The starting design was a 74-residue helical minibinder, and it had no well-defined place to sit: the modelling could not settle on how it met its target, a GAF domain-containing protein from unclassified Acidobacteriota. Every structure and every effect on binding described here was predicted by computation, and none was measured.

The target's sequence: MADGTTTSPAVEIARVVDEVNKGGRAMSDDDLTRIVQELSKLFSVKQDEVALLQLSENGAILSFLYPVKLRKIGSIPMTTTNSLAVRTARDKRPEMINNFPAQKHPTVFESVALDPKVQEKHPIQKILSAPLILDGKPVGVVQISRKGKSPTTAGNDFTIRDLTTLVTTAGVLAKGLRKQVG

The starting binder's sequence: MSSEDEKILAIYIEALWESDSPGFFDFEEFYNYVMNYGGLTEESFERFLEKLKEVDPESYKEFKEKFEKFLKSQ

## Mutant 1: Ala10Gly + Ile13Val

Both substitutions trimmed side chains in the binder's first helix. Without a reliable pose, neither original residue had contacts to describe. Predicted affinity was much higher, and this mutant became the running best.

Val13 nestled against the target's Phe64, Leu70, Ile73 and Gly74, while Gly10 just grazed target residues Ser75, Ile76 and Pro77. Smaller side chains may have let the helix lie close to this largely hydrophobic surface, though their separate contributions were unknown.

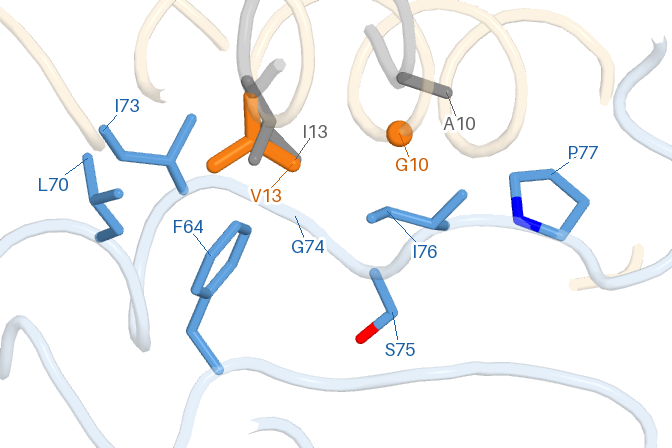
Ala10Gly + Ile13Val near the target's Phe64, Leu70 and Ile73 to Pro77, with old side chains in gray, new ones in orange and target residues in blue. Each close-up shows one of several predicted models, with close polar atoms joined by dashes; the text follows the consensus of the predictions, so the two can differ.

## Mutant 2: Glu18Ile + Ser19Phe

Further along that helix, Glu18 lay against the target's Phe100 and Ile124, making a backbone-to-backbone hydrogen bond with the latter. Ser19 only brushed the target's His122 and Pro123. The pair was predicted to be harmful.

Ile18 kept the backbone bond and touched target Phe100 and Phe109, and Phe19 reached target Phe109, Val112 and Pro123. The added hydrophobic contact apparently did not repay the loss of two polar side chains.

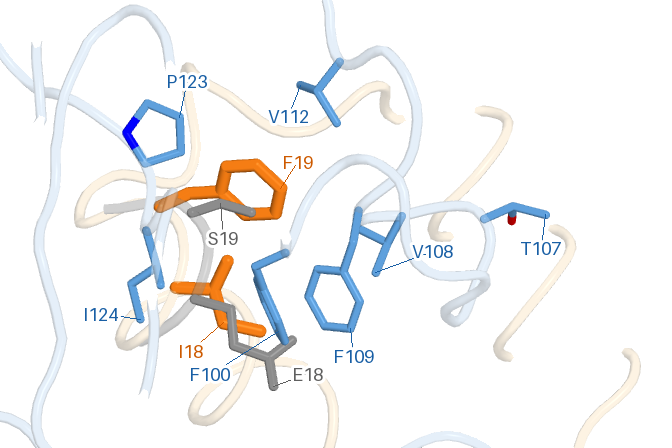
Glu18Ile + Ser19Phe near the target's Phe100, Phe109, Val112, Pro123 and Ile124.

## Mutant 3: Phe25Ile

Phe25, in the loop after the binder's first helix, had no lasting contact with the target. The substitution was predicted to be helpful, and it joined Gly10 and Val13 in the running best.

Ile25 had no lasting contact either, so the contacts did not explain the gain. An effect on the loop's shape was one possibility.

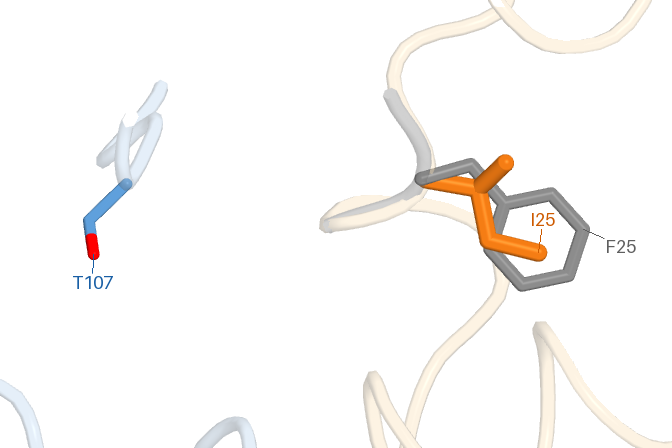
Phe25Ile beside the target's Thr107.

## Mutant 4: Ser19Phe

Here Ser19, at the fringe of the target's His122 and Pro123, was changed alone. Predicted affinity fell sharply.

Phe19 pressed against target Lys104, His105 and Pro123. Elsewhere, the binder's Glu14 lost its hydrogen bond to the backbone of target Ala85, Trp17 traded target Leu70 for Lys147, and Asp20 stopped packing against that lysine. The ring seemed to win its contacts at its neighbours' expense.

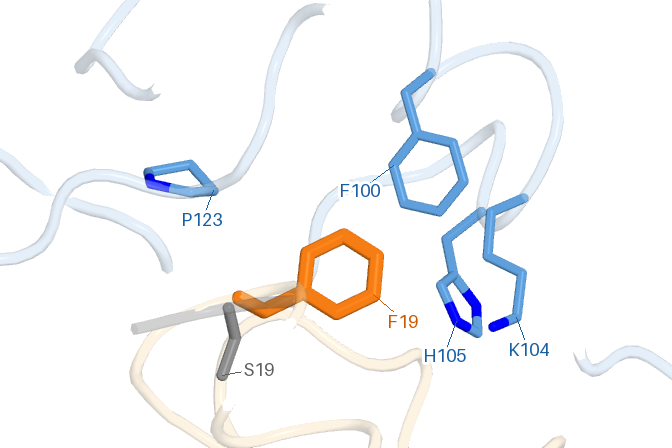
Ser19Phe near the target's Phe100, Lys104, His105 and Pro123.

## Mutant 5: Gly23Leu

Gly23, in the binder's loop, had only a glancing contact with the target's Glu110. Leucine there was predicted to be very harmful.

It merely skimmed target Asp115 and Val118, while the binder's Glu14, Trp17 and Asp20 lost contacts with target Ala85, Leu70 and Lys121, respectively. Glycine allows backbone angles that other residues resist, and the loop may have needed that freedom.

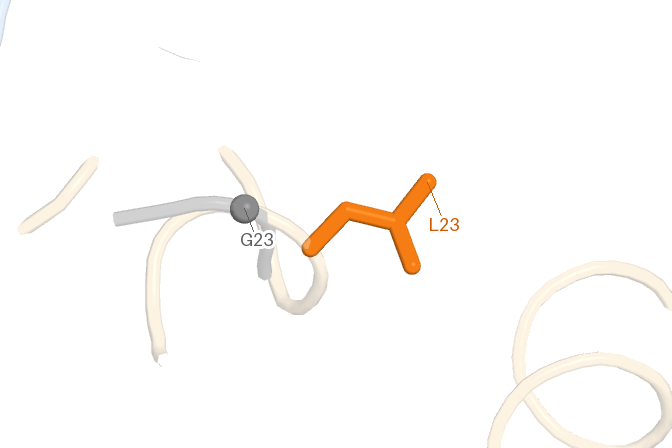
Gly23Leu, with no target residue near enough to be drawn.

## Mutant 6: Ser19Phe + Tyr33Phe

Ser19 lightly touched the target's His122 and Pro123. Tyr33, in the binder's second helix, rested on target Thr80 and Asn82 and hydrogen-bonded to both the side chain and backbone of Thr81. Predicted affinity was far lower.

The binder shifted, with Phe19 against target His105, Phe109 and Pro123, and Phe33 against Val108. Without its hydroxyl, residue 33 no longer bonded to target Thr81, whose backbone took a bond from the binder's Tyr37. Since Ser19Phe was very costly alone, the hydroxyl's worth remained uncertain.

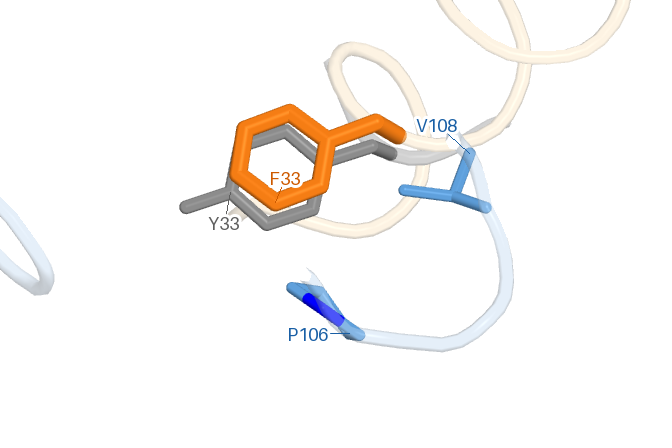
Tyr33Phe near the target's Pro106 and Val108, with the old binder laid onto the new pose.

## Mutant 7: Glu18Ile

In the current running best, Glu18 formed a salt bridge with the target's Lys104, besides touching Phe100 and bonding to the Ile124 backbone. The lone substitution was predicted to be harmful.

Ile18 preserved the last two contacts but could not pair with lysine, a likely part of the cost. The binder's Glu14 also lost its bond to target Ala85, and Tyr33 came off target Asn82.

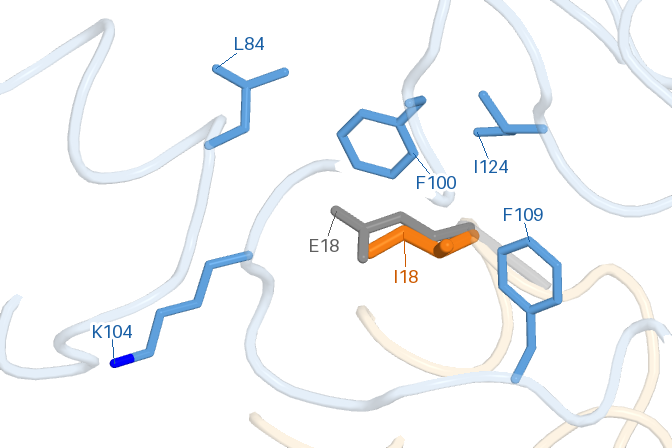
Glu18Ile among the target's Leu84, Phe100, Lys104, Phe109 and Ile124.

## Mutant 8: Glu18Ile + Asp26Ser

This mutant changed Glu18, the partner of target Lys104, together with Asp26, a loop residue that scarcely reached target Val108. The drop in predicted affinity was large.

Ser26 had no steady partner. The losses seen with Glu18Ile recurred, and the binder's Tyr37 also lost its hydrogen bond to target Thr79. The steeper fall suggested that Asp26 mattered more than its faint contact implied.

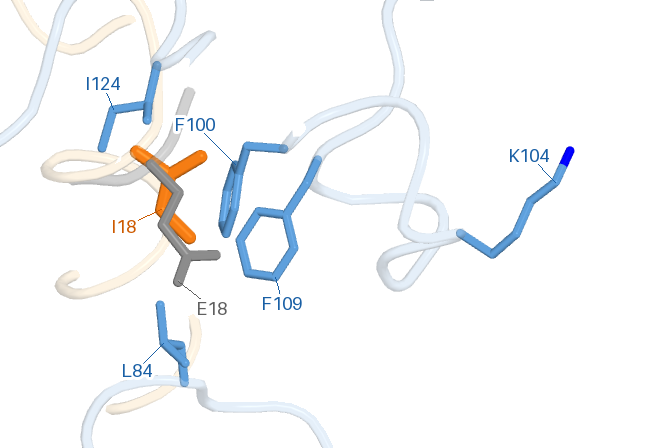
Glu18Ile in mutant 8, among the target's Leu84, Phe100, Lys104, Phe109 and Ile124.

## Mutant 9: Tyr12Ser + Glu29Asp

Tyr12, in the first helix, leaned on the target's Ile73, and Glu29, in the second, grazed target His105 and Pro106. Together the substitutions were predicted to be highly harmful.

No reliable pose remained. Removing the ring from Ile73 was a plausible cause, although both new residues also favor helices less than the old ones.

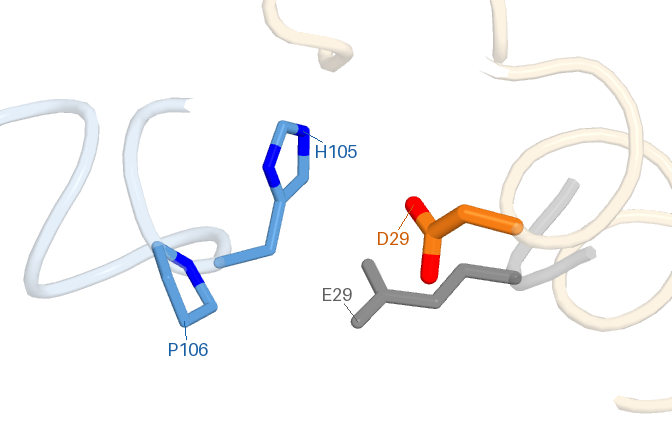
Glu29Asp near the target's His105 and Pro106, with the mutant laid onto the earlier pose.

## Mutant 10: Ser19Ala + Asp20Arg

Beside the lightly engaged Ser19, the loop residue Asp20 lay against the target's Lys121, His122 and Lys147. It hydrogen-bonded to the His122 backbone and formed a salt bridge with Lys147. Predicted affinity came out much lower.

Ala19 touched as little as serine had. Arg20 found a salt bridge with target Asp48 and a hydrogen bond to His122, but gave up the Lys147 bridge and approached the positive target Lys46. The binder's Phe24 also left target Pro123. A positive charge probably suited this lysine-rich spot poorly.

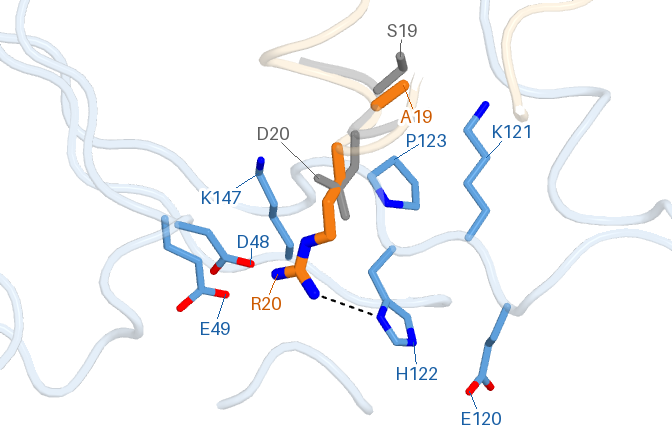
Ser19Ala + Asp20Arg near the target's Asp48, Lys121, His122, Pro123 and Lys147.

## Mutant 11: Asp20Asn + Glu29Asp

Asp20 held the bridge to target Lys147 and the bond to His122, whereas Glu29 hardly met target His105 and Pro106. This combination was predicted to be harmful.

Asn20 kept only packing against target His122, and Asp29 brushed target Val108 to Glu110. Asparagine resembles aspartate in size, which pointed to the missing charge, though it was not tested alone. A pose survived with Asp29, casting more suspicion on Tyr12Ser in mutant 9.

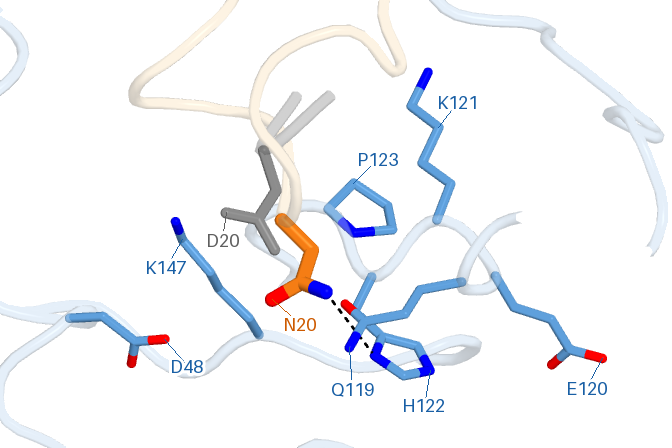
Asp20Asn near the target's Asp48, Lys121, His122 and Lys147.

## Mutant 12: Phe24Asn + Glu29Gln

The loop's Phe24 rested on the target's Val118, Lys121 and Pro123, and Glu29 sat at the edge of target His105 and Pro106. The pair was predicted to be harmless, with about the same affinity, and the running best stayed as it was.

Asn24 hydrogen-bonded to the backbone of target Lys121, while Gln29 settled against target Pro106 and Thr107. These contacts may have offset the loss of the ring.

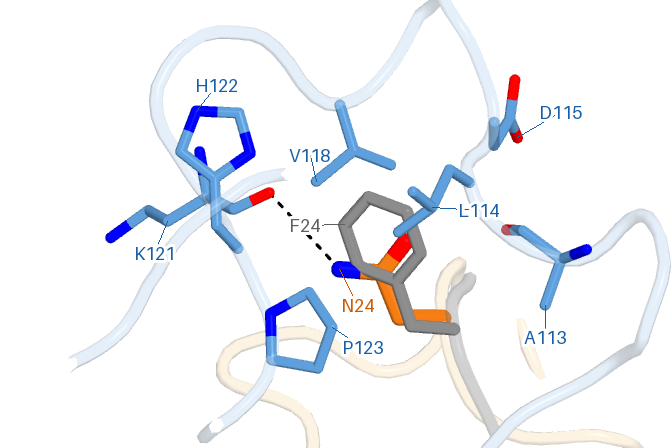
Phe24Asn near the target's Val118, Lys121, His122 and Pro123.

## Mutant 13: Asp26Arg

This substitution reversed the charge of Asp26, the loop residue just within reach of target Val108. Predicted affinity dropped steeply.

Arg26 grazed target Lys117, and the binder's Tyr37 no longer packed against target Thr79. Tyr37 had also suffered in the mutant carrying Asp26Ser, so the aspartate may have helped position the second helix.

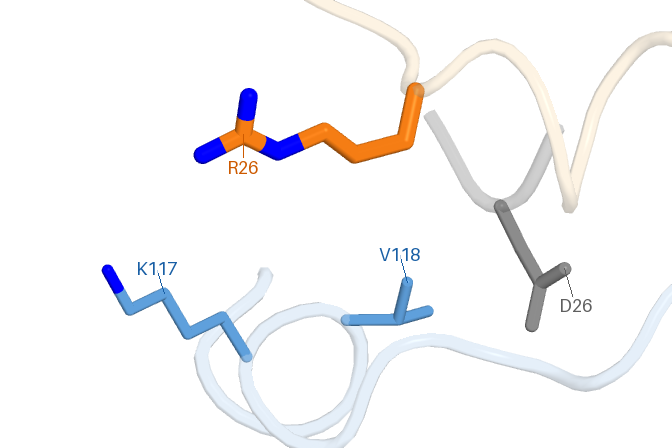
Asp26Arg near the target's Lys117 and Val118, with the old binder laid onto the new pose.

## Mutant 14: Ile11Leu + Lys66Arg

Ile11, in the first helix, skimmed the target's Pro77 and Thr80, and Lys66, in the fourth, skimmed target Glu110. Predicted affinity was lower with these substitutions.

The pose moved. Leu11 kept a faint contact with target Thr80, and Arg66 ended up near the like-charged target Lys117. The binder's Glu29 gained a salt bridge with target Lys121, but Glu14, Trp17 and Asp20 each lost a contact. The displacement may have cost more than it brought.

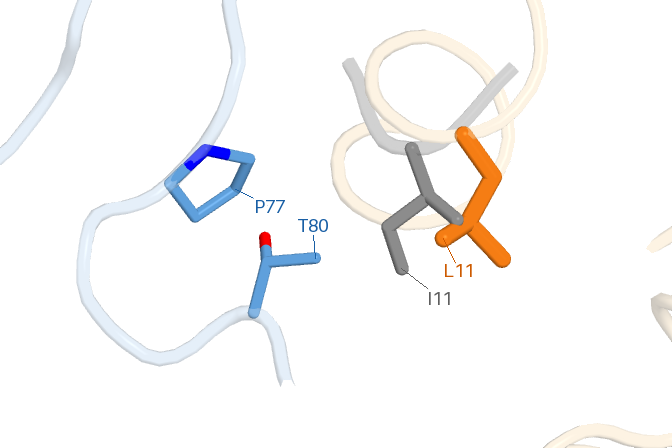
Ile11Leu beside the target's Pro77 and Thr80.

## Mutant 15: Glu18Lys + Asp20Gly

The binder's Glu18 and Asp20 paired with the target's Lys104 and Lys147, respectively. Replacing both was predicted to be harmful.

Lys18 retained target Phe100 and the Ile124 backbone bond, and added a hydrogen bond to the backbone of target Asn82. Gly20 made only glancing contacts. Both salt bridges were gone, consistent with a preference for acids at these positions.

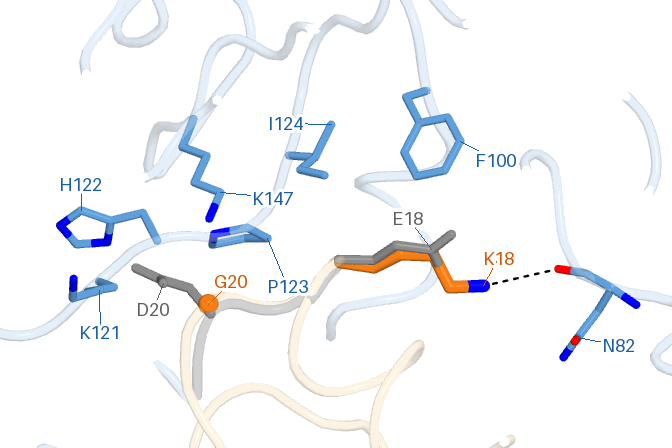
Glu18Lys + Asp20Gly near the target's Asn82, Phe100, Lys121 to Ile124 and Lys147.

## Mutant 16: Glu14Asp + Lys66Leu

Glu14, in the first helix, lay against the target's Ile76 and Ser83 and hydrogen-bonded to Ser83 and the Ala85 backbone. Lys66 had only its slight contact with target Glu110. The result was a much lower predicted affinity.

The binder shifted, and Leu66 found no steady partner. Asp14 kept target Ile76 and Ser83 but missed Ala85, probably because it was one carbon shorter. Either substitution could have contributed.

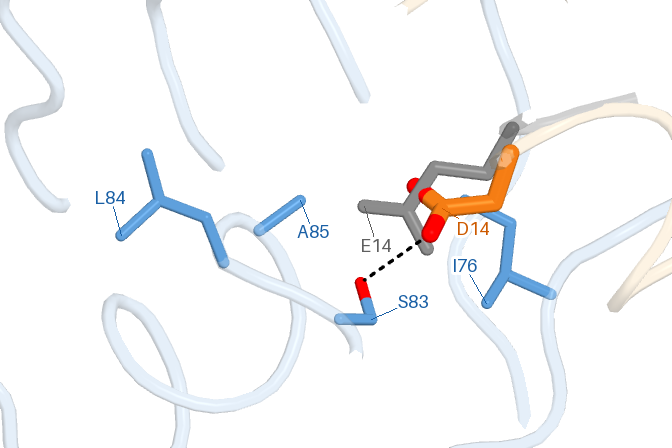
Glu14Asp near the target's Ile76, Ser83, Leu84 and Ala85.

## Mutant 17: Ser19Gly + Gly23Glu

Ser19 brushed the target's His122 and Pro123, and Gly23 brushed target Glu110. These substitutions were predicted to be strongly harmful.

Gly19 touched much as serine had. Glu23 packed against target Val118 but brought its negative charge near target Asp115. The binder's Tyr33 lost both bonds to target Thr81, and Glu14 its bond to Ala85. As with leucine, a side chain at position 23 may have strained the loop, though glycine at 19 could also have loosened the helix.

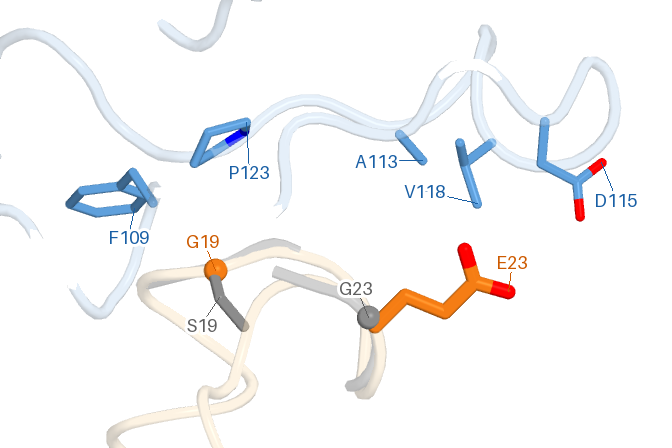
Ser19Gly + Gly23Glu near the target's Phe109, Asp115, Val118 and Pro123.

## Mutant 18: Asp56Arg

Asp56, in the loop after the binder's third helix, rested against the target's Ile73. With arginine there, predicted affinity was far lower.

The binder no longer had a dependable pose. A longer, positive side chain may have fitted badly so near the target's Lys72, but no contacts were available to confirm that.

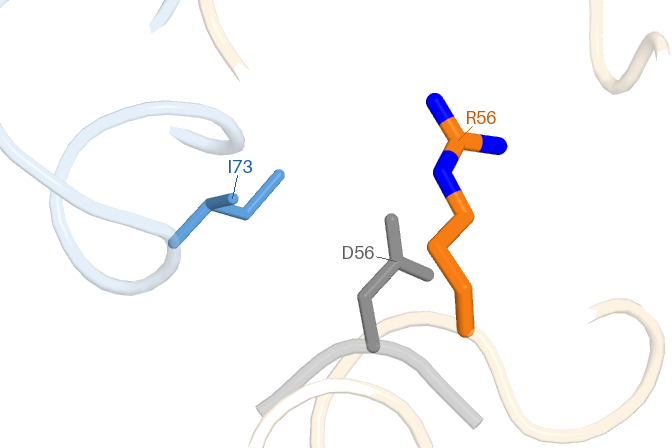
Asp56Arg beside the target's Ile73.

## What the target wanted

The best design overall was mutant 3, carrying Ala10Gly + Ile13Val + Phe25Ile. It had a confidently modelled interface and a much higher predicted affinity than the start.

Its sequence: MSSEDEKILGIYVEALWESDSPGFIDFEEFYNYVMNYGGLTEESFERFLEKLKEVDPESYKEFKEKFEKFLKSQ

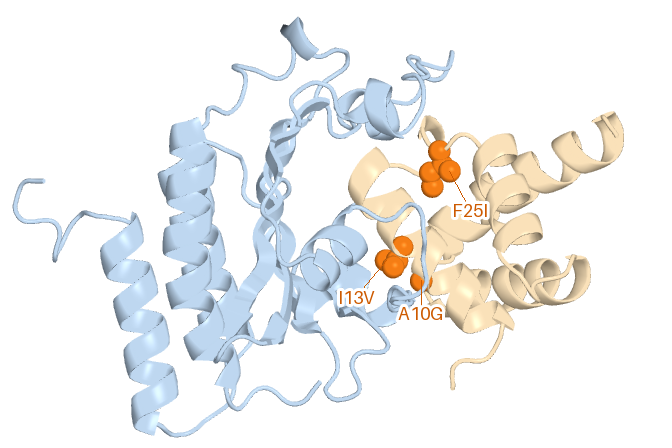
The final complex, with the target in pale blue, the binder in pale orange and the side chains that differ from the start as orange spheres.

The predictions favored a first helix lying close against the target's hydrophobic patch around Phe64, Leu70 and Ile73. On the binder, that meant small Gly10 and compact Val13, flanked by Tyr12 and Leu16, with Val55 and Asp56 also meeting target Ile73. The binder's Trp17, never substituted, spread across target Val50, Ala51, Phe64, Pro67, Leu70 and Ile124 and hydrogen-bonded to Gln143.

Around this core, they favored three binder acids: Glu14, long enough to reach target Ser83 and the Ala85 backbone, Glu18 for target Lys104, and Asp20 for target Lys147. The binder's Tyr33 and Tyr37 offered rings and hydroxyls to target Thr79 through Asn82. Serine at 19, glycine at 23, isoleucine at 25 and aspartate at 26 were preferred despite touching little or nothing, while positions 24 and 29 tolerated a pair of polar amides.

The predictions argued against bulk at binder positions 19 and 23, arginine at 20, 26 or 56, and giving up salt bridges for extra hydrophobic contact.